Changing an antibody's side chains against a putative dehydratase

A leucine projects from a helix of our target, offering a greasy handhold in a site rich in charged residues. The target is a putative pterin-4-alpha-carbinolamine dehydratase from Bacteroidota, and the binder is an antibody Fv.

Target sequence: MKPVLTDSELHLAIPTLKAWKIENDHLVKHFRFDDFSEAFAFMSRVALLSEKLNHHAHWLAVYNKVSLSLQTHEAGGITEKDLEFARMVDDFAD

Starting design: VH: EVQLVESGGGLVQPGGSLRLSCAASGYTFKSYLMHWVRQAPGKGLEWIGGIVARNGQTIFSPKFKGRFTISADTSKNTAYLQMNSLRAEDTAVYYCARALIALLFAYWGQGTLVTVSS VL: DIQMTQSPSSLSASVGDRVTITCRASSSDKDIVVHWYQQKPGKAPKLLIYSASALDSGVPSRFSGSRSGTDFTLTISSLQPEDFATYYCQQSSDTATFGQGTKVEIK

Backbone model:
């Protein structure tokens, strides 16, 4: 099982991500798209990533807005699995 | 695959300057911290500092803060270590290392030797 | 700044021996994370164990790590000829500090 990251580790890791933040022990990012079709395309890529990594975000979508909230439930906190997920989501635009 | 290649090492006189380069490939350069670690001949490892390529933010070991400068050029996927006013005790192999997270040095280059001698 | 006192400085052992290397952190802060590296002559260090006890990918299972308070231990359960190397612990907090290293020599 991957260990929960310390506050020092998170402090150094967050600046390497694209606008992810810590909220309630979750790694959180909010996305806005032009329309529902673009939001749905993004969510489809997230779903494929979730299957690949066997790691699933809590997510909320309303029309063109998607929010992702990441934590490793079995560890009770943010782990390197959450960072990997966030980085791969960031790579969607690149 | 992740590859890190240091360059710029060599012989330099005391008081001189030298810029080391670390060319990175096989990963998204902006998404990870890049660090410099040195090892004097026959001695242990010393962390110098690191950089977040995305925004240019640096961190330094207290020993090296103010002594060396770390920078990155994201268009070239390259990090740099600028060393000024070099002394004999700065003679070492200099490694770049990519962190997986924070200060976990998961990938290392082969190192470049800097010799400071008259 | 956190100091890592590593012991022993060197040891000689036979193939098949159980080898134990320890590092002690100068601070009892629970925020300290320790990693272990192997370095062979003329080569860059290689990550073995991270976060005290997690094995890096491809590292043989004879390597293990543990923590008790401020004491961190690397164990090689059955020493092999390819384990001749110098081993370093490294604390990770807001800074990184390495122990002085332990040279493991095969008899």

All structures here are models, and the binding effects estimated from them have not been tested by experiment. H: and L: mark the binder's heavy and light chains, target residues have no prefix, and numbering is sequential along each chain.

That leucine is Leu12. At the start, the heavy chain's loops gather around it and reach Thr16, Leu83 and Arg87, while the light chain meets the target's N-terminal stretch. Each mutant is made from, and compared with, the best design so far, the incumbent.

Q: Is it true that H:S31G + H:L33Y + H:I59V + H:A102V would leave binding unaffected?

A: No, predicted binding drops sharply. In the incumbent, H:Leu33, H:Ile59 and H:Ala102 surround Leu12, and the H:Ser31 backbone hydrogen-bonds to Thr16 and Arg87. The mutant cannot be placed reliably. Tyrosine and valine may crowd Leu12, but no single change can be blamed.

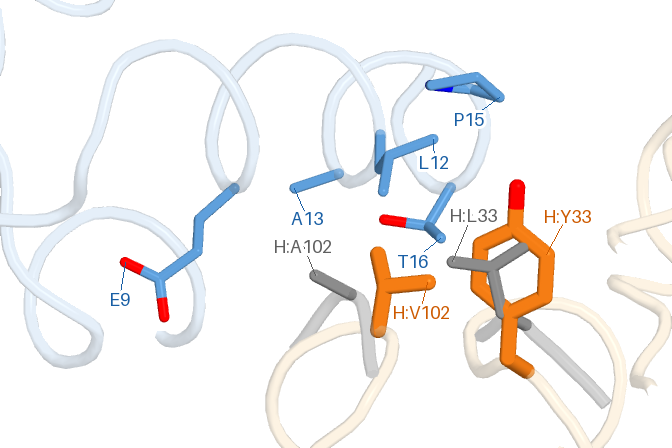
H:A102V and H:L33Y near Glu9, Leu12 and Thr16, with old side chains gray, new ones orange and target residues blue. These views use one predicted model apiece and draw its polar contacts as dashes; the text counts only contacts that most of the models share.

Q: Does H:Y32R + H:Q57L weaken binding?

A: Yes, greatly, in the prediction. H:Tyr32 rests against Arg87, whereas H:Gln57 only grazes Pro15. Setting arginine beside arginine could cause repulsion, though the mutant's position is too uncertain to confirm this.

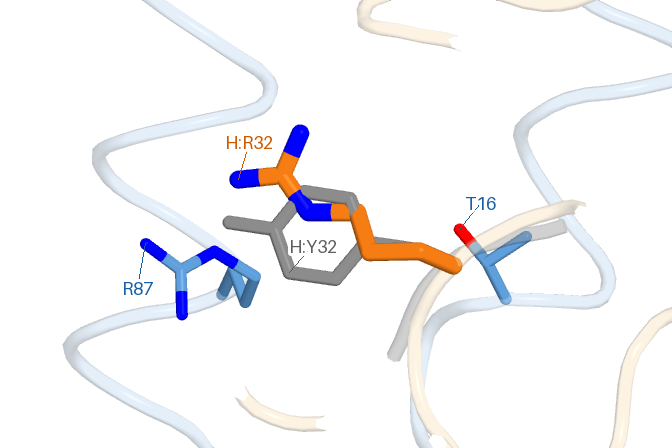
H:Y32R with Thr16 and Arg87.

Q: Is the H:R54M mutant going to bind worse?

A: Yes, it is predicted to be far worse. In CDR-H2, H:Arg54 hydrogen-bonds to the Thr16 backbone and lies against Leu17. Methionine cannot donate that bond, but without a dependable model of the complex we cannot say that this is the cause.

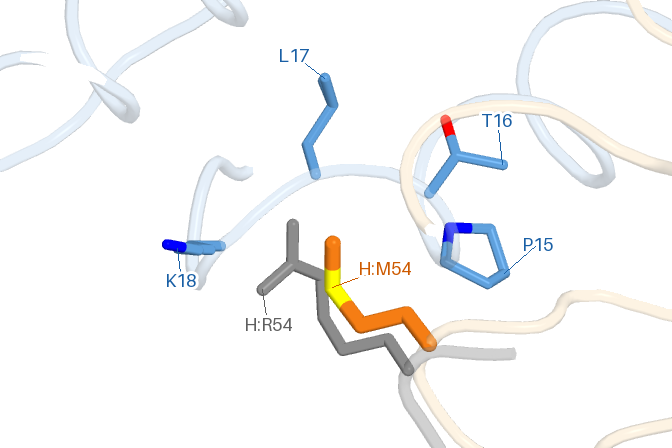
H:R54M with Thr16, Leu17 and Lys18.

Q: Is it true that H:V52I + H:I101V would leave binding unaffected?

A: No, computed binding rises, and this becomes the incumbent. H:Ile52 keeps the contacts with Pro15 and Thr16. In CDR-H3, the shorter H:Val101 still meets Leu83 and now also Leu5, perhaps settling better between the leucines. The two changes share the credit.

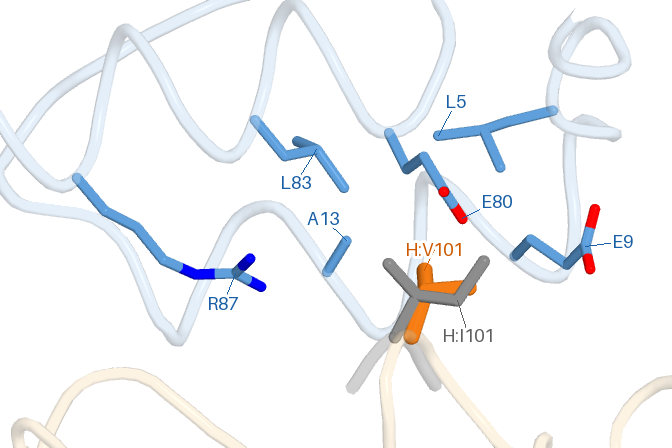
H:I101V with Leu5, Leu83 and their neighbours.

Q: Does H:K30S + H:I52L + H:L100Y + H:V101M weaken binding?

A: Yes, the predicted loss is large. H:Lys30 and H:Leu100 have only glancing contacts, while H:Ile52 and H:Val101 sit against Pro15 and the Leu5 and Leu83 patch respectively. Reshaping them may spoil the fit, but no trustworthy arrangement emerges to show it.

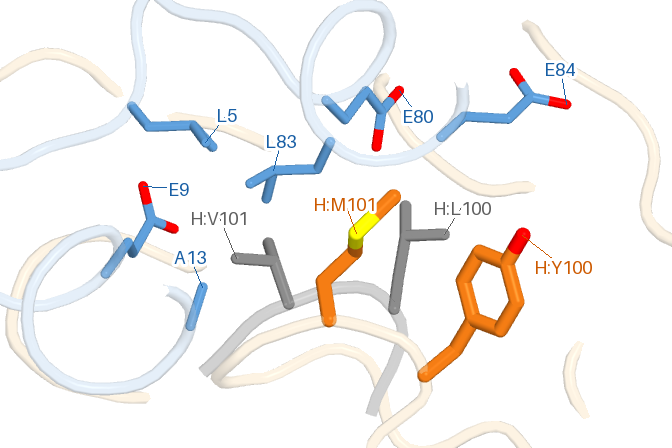
H:V101M and H:L100Y with Leu5, Glu80 and Leu83.

Q: Is the H:R54E + H:Q57V mutant going to bind worse?

A: Yes, it is expected to be much worse. H:Arg54 lies near the similarly charged Lys18, so glutamate might look attractive, although it cannot donate the bond to Thr16. H:Gln57 has no lasting contact to lose. The mutant's placement is doubtful, and the cause stays open.

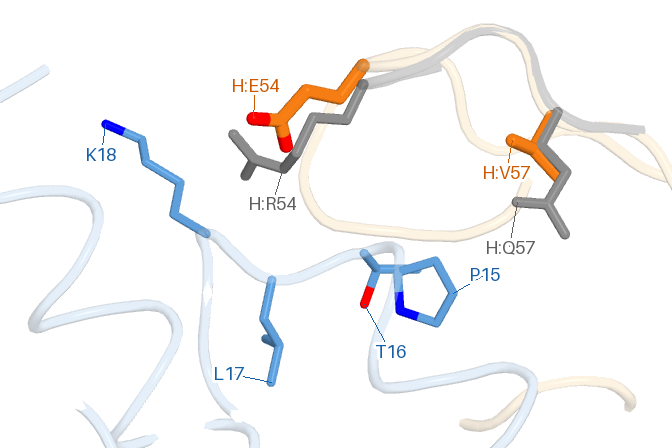
H:R54E and H:Q57V laid onto the incumbent's pose, with Pro15, Thr16 and Lys18.

Q: Is it true that H:L33E + H:L100V + L:V33I + L:S51A would leave binding unaffected?

A: No, modelled binding falls steeply, with no convincing complex. H:Leu33 covers Leu12 and Thr16, L:Ser51 meets Pro3, and the other two merely brush the target. A charge against Leu12 is a plausible cost, though it is not tested alone.

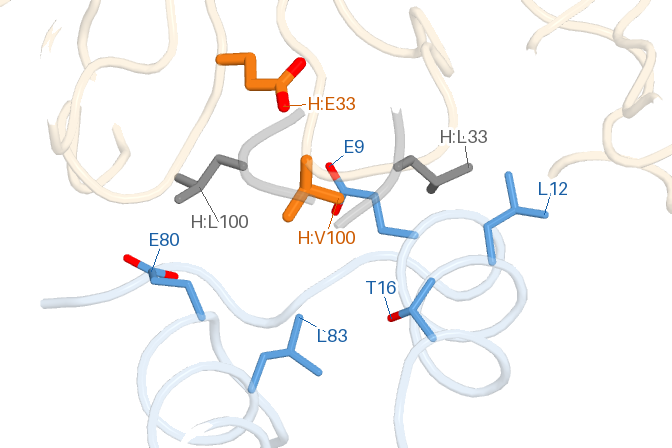
H:L100V and H:L33E with Leu12, Thr16 and Glu80.

Q: Does H:I52T + H:V101I + H:A102L + L:Y50F weaken binding?

A: Yes, severely, by prediction, and the mutant's docking is unclear. Phenylalanine lacks the hydroxyl with which L:Tyr50 can bond to Lys2, and threonine offers Pro15 less nonpolar surface. Leucine may overfill the space of H:Ala102 beside Glu9 and Leu12, while H:101 reverts to its starting residue. Any of these could contribute.

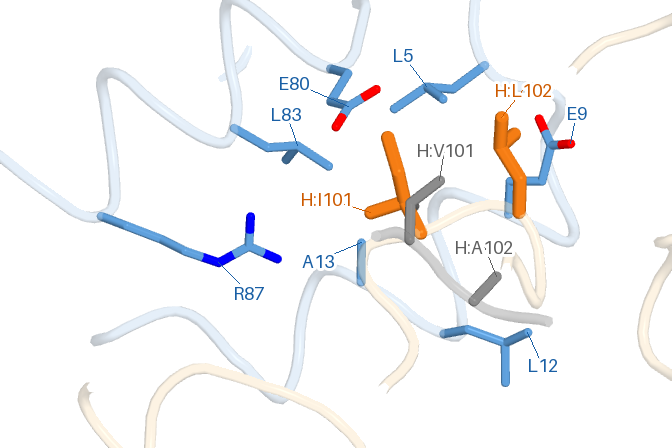
H:V101I and H:A102L with Leu5, Glu9, Leu12 and Leu83.

Q: Is the H:L104I mutant going to bind worse?

A: No, it is predicted to bind better and becomes the incumbent. H:Leu104 has no stable contact, and isoleucine only skims Glu9. Elsewhere, L:Ala54 gains contact with Pro3. The benefit may be indirect, with branching nearer the backbone adjusting how CDR-H3 and the light chain sit.

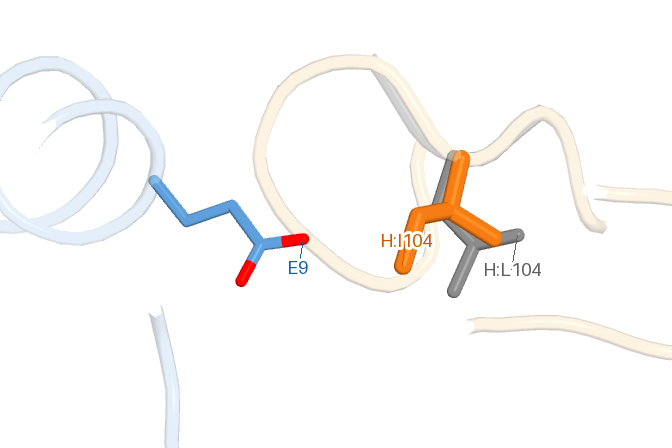
H:L104I with Glu9.

Q: Is it true that H:L100N + H:V101H would leave binding unaffected?

A: Yes, predicted binding is essentially unchanged, so the incumbent stays. H:100 trades packing against Glu80 for a backbone hydrogen bond to Arg87. H:His101 keeps Leu5 and Leu83 and adds Glu9, but H:Leu33 leaves Leu12. Gains and losses may cancel.

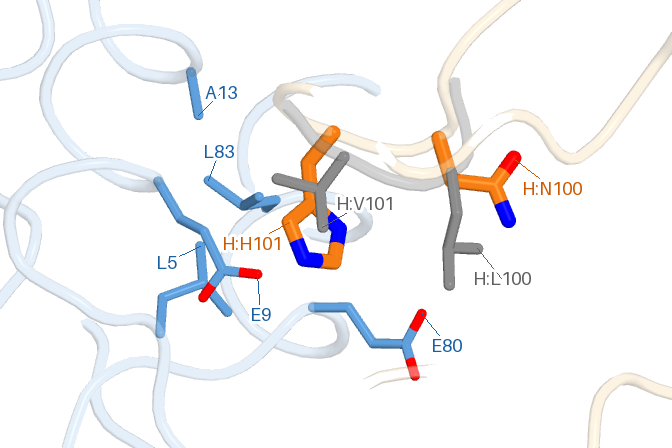
H:V101H and H:L100N with Leu5, Glu9, Glu80 and Leu83.

Q: Does L:Y50K weaken binding?

A: Yes, in the model it does. This framework tyrosine hydrogen-bonds to Lys2 and Glu80 and rests on Pro3 and Glu80. Lysine forms a salt bridge with Glu80 but brings positive charge near Lys2, and both it and L:Ala54 miss Pro3. A neutral ring with a hydroxyl seems better suited between opposite charges.

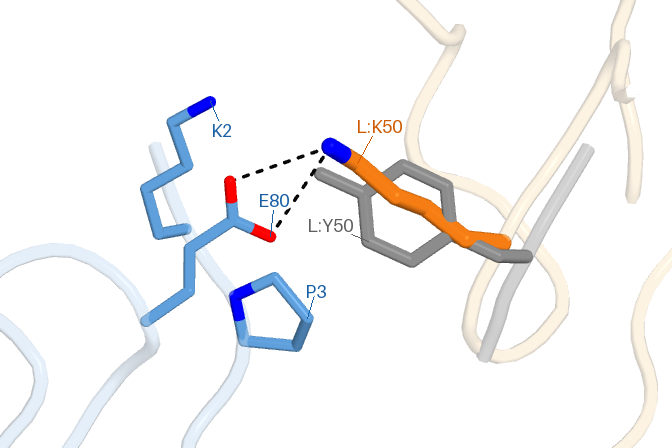
L:Y50K with Lys2, Pro3 and Glu80.

Q: Is the H:K30L mutant going to bind worse?

A: No, about equally, by prediction, and it is not kept. Either side chain only brushes Thr16, suggesting that this CDR-H1 position is peripheral. H:Leu33 loses its Thr16 contact at no evident cost.

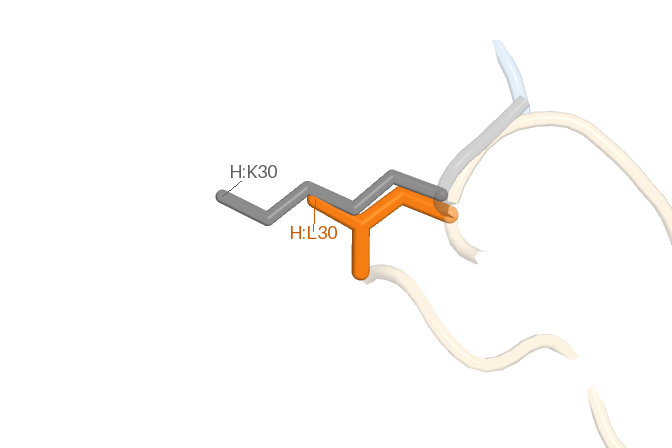
H:K30L, with no target residue close enough to draw.

Q: Is it true that H:R54P would leave binding unaffected?

A: Yes, computed binding is about the same, and the incumbent stands. Proline still touches Thr16 but gives up the hydrogen bond and Leu17, while H:Ser31, H:Leu33 and H:Ile52 also let go of Thr16. Losing arginine's bond therefore cannot alone account for the methionine and glutamate mutants. The contacts do not explain why proline is tolerated.

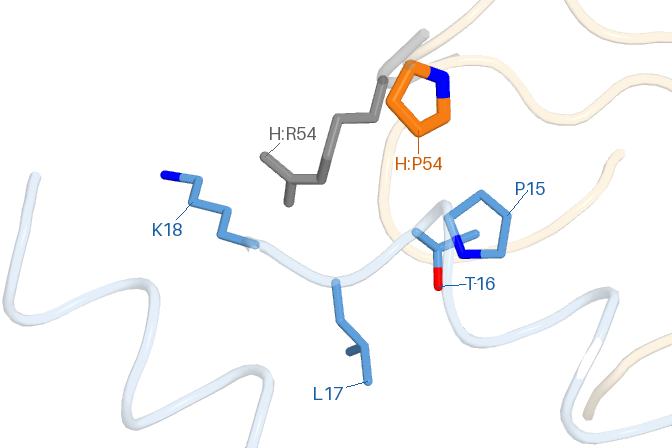
H:R54P with Thr16, Leu17 and Lys18.

Q: Does H:A53I + H:L100K + H:L103F + L:D94L weaken binding?

A: No, it strengthens predicted binding, and all four changes enter the incumbent. H:Lys100 keeps the packing against Glu80 and adds a salt bridge, despite nearby Lys2. H:Phe103 puts a ring where leucine met Leu12, and L:Leu94 settles against Ser8, which aspartate hardly reached. H:Ile53 makes no consistent contact. Elsewhere, L:Asp31 gains a bond to the Asp7 backbone, while H:Leu33 and H:Ile52 lose Thr16 and H:Ile59 loses Leu12. The salt bridge is an appealing explanation, but nothing isolates it.

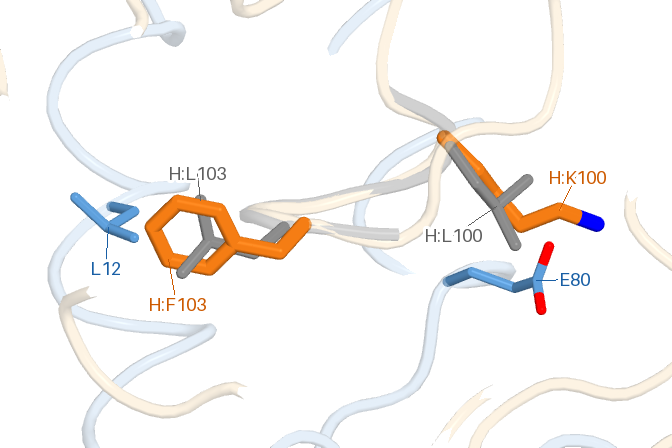
H:L100K and H:L103F with Leu12 and Glu80.

Q: Is the H:L33I + L:V33R mutant going to bind worse?

A: No, it is expected to bind about equally and is set aside. H:Ile33 holds Leu12 and regains Thr16. L:Arg33 reaches farther than valine, bonding to the Val4 backbone and lying against Thr6. However, L:Asp31 swaps its bond to Asp7 for an approach between like charges, possibly offsetting those gains.

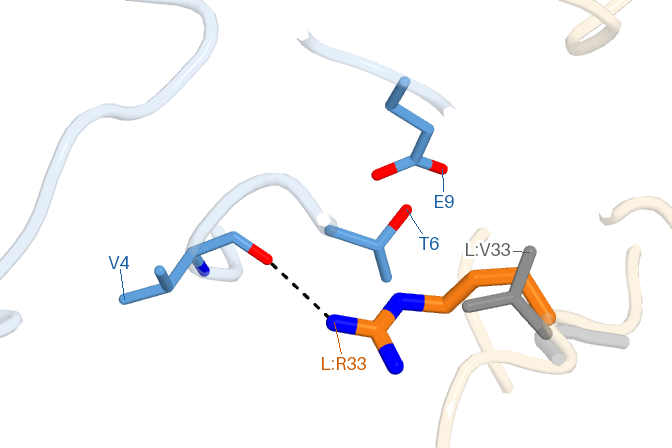
L:V33R with Val4, Thr6 and Glu9.

Q: Is it true that H:T28H + L:K30N + L:S51R + L:L94T would leave binding unaffected?

A: No, predicted binding drops a long way. L:Arg51 keeps Pro3 and adds a salt bridge to Glu9, and the hydrogen bond from H:28 moves from Asp91 to the target's Asp94. But L:Asn30 loses a faint touch on Thr6, L:Thr94 loosens from Ser8, H:Lys100 loses its salt bridge, and L:Tyr50 no longer lies against Pro3 or Glu80. The new charge pair apparently cannot repay that disruption.

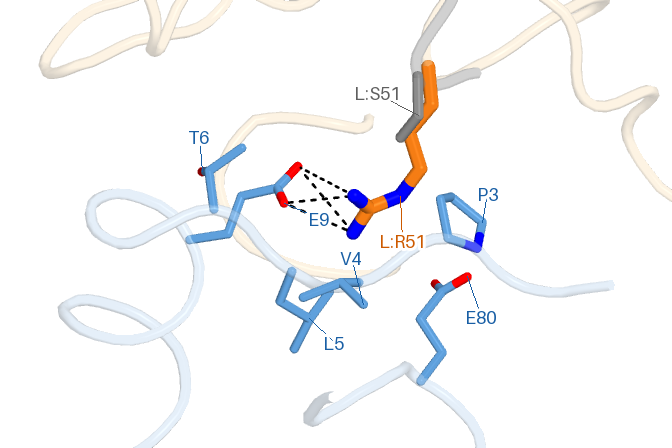
L:S51R with Pro3, Glu9 and Glu80.

The best design overall carries H:V52I + H:A53I + H:L100K + H:I101V + H:L103F + H:L104I + L:D94L and is predicted to bind far better than the start.

Final design: VH: EVQLVESGGGLVQPGGSLRLSCAASGYTFKSYLMHWVRQAPGKGLEWIGGIIIRNGQTIFSPKFKGRFTISADTSKNTAYLQMNSLRAEDTAVYYCARAKVAFIFAYWGQGTLVTVSS VL: DIQMTQSPSSLSASVGDRVTITCRASSSDKDIVVHWYQQKPGKAPKLLIYSASALDSGVPSRFSGSRSGTDFTLTISSLQPEDFATYYCQQSSLTATFGQGTKVEIK

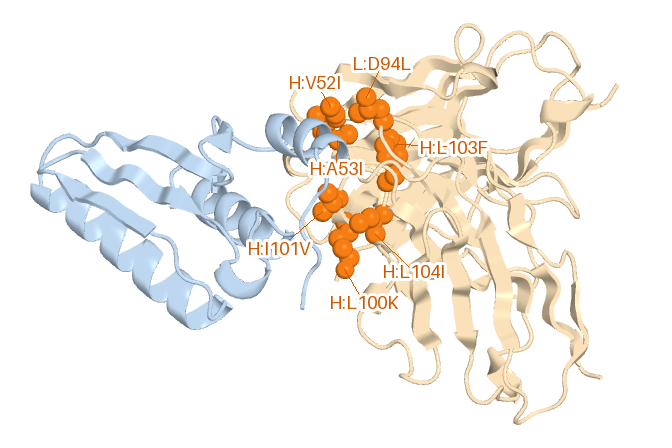
The final complex, with the target pale blue, the binder pale orange and side chains that differ from the start as orange spheres.

What, then, does this target want? The predictions favor a nonpolar centre: leucine or isoleucine at H:33, alanine at H:102 and phenylalanine at H:103 around Leu12, valine at H:101 against Leu5 and Leu83, and isoleucine at H:52 on Pro15. Isoleucine at H:104 is the one gain traced to a single change.

Around that centre, they favor tyrosine at L:50 between Lys2 and Glu80, in a design that also pairs H:Lys100 with Glu80, H:Ser31 and H:Tyr32 with Arg87, and L:Asp31 and L:Leu94 with Ser8. H:54 accepts arginine or proline.

They disfavor methionine at H:54 and lysine at L:50. Less certainly, since these changes come in groups, they argue against bulk or charge at H:33, larger residues at H:102, positive charge facing Arg87, and new contacts bought at the expense of those around Glu80.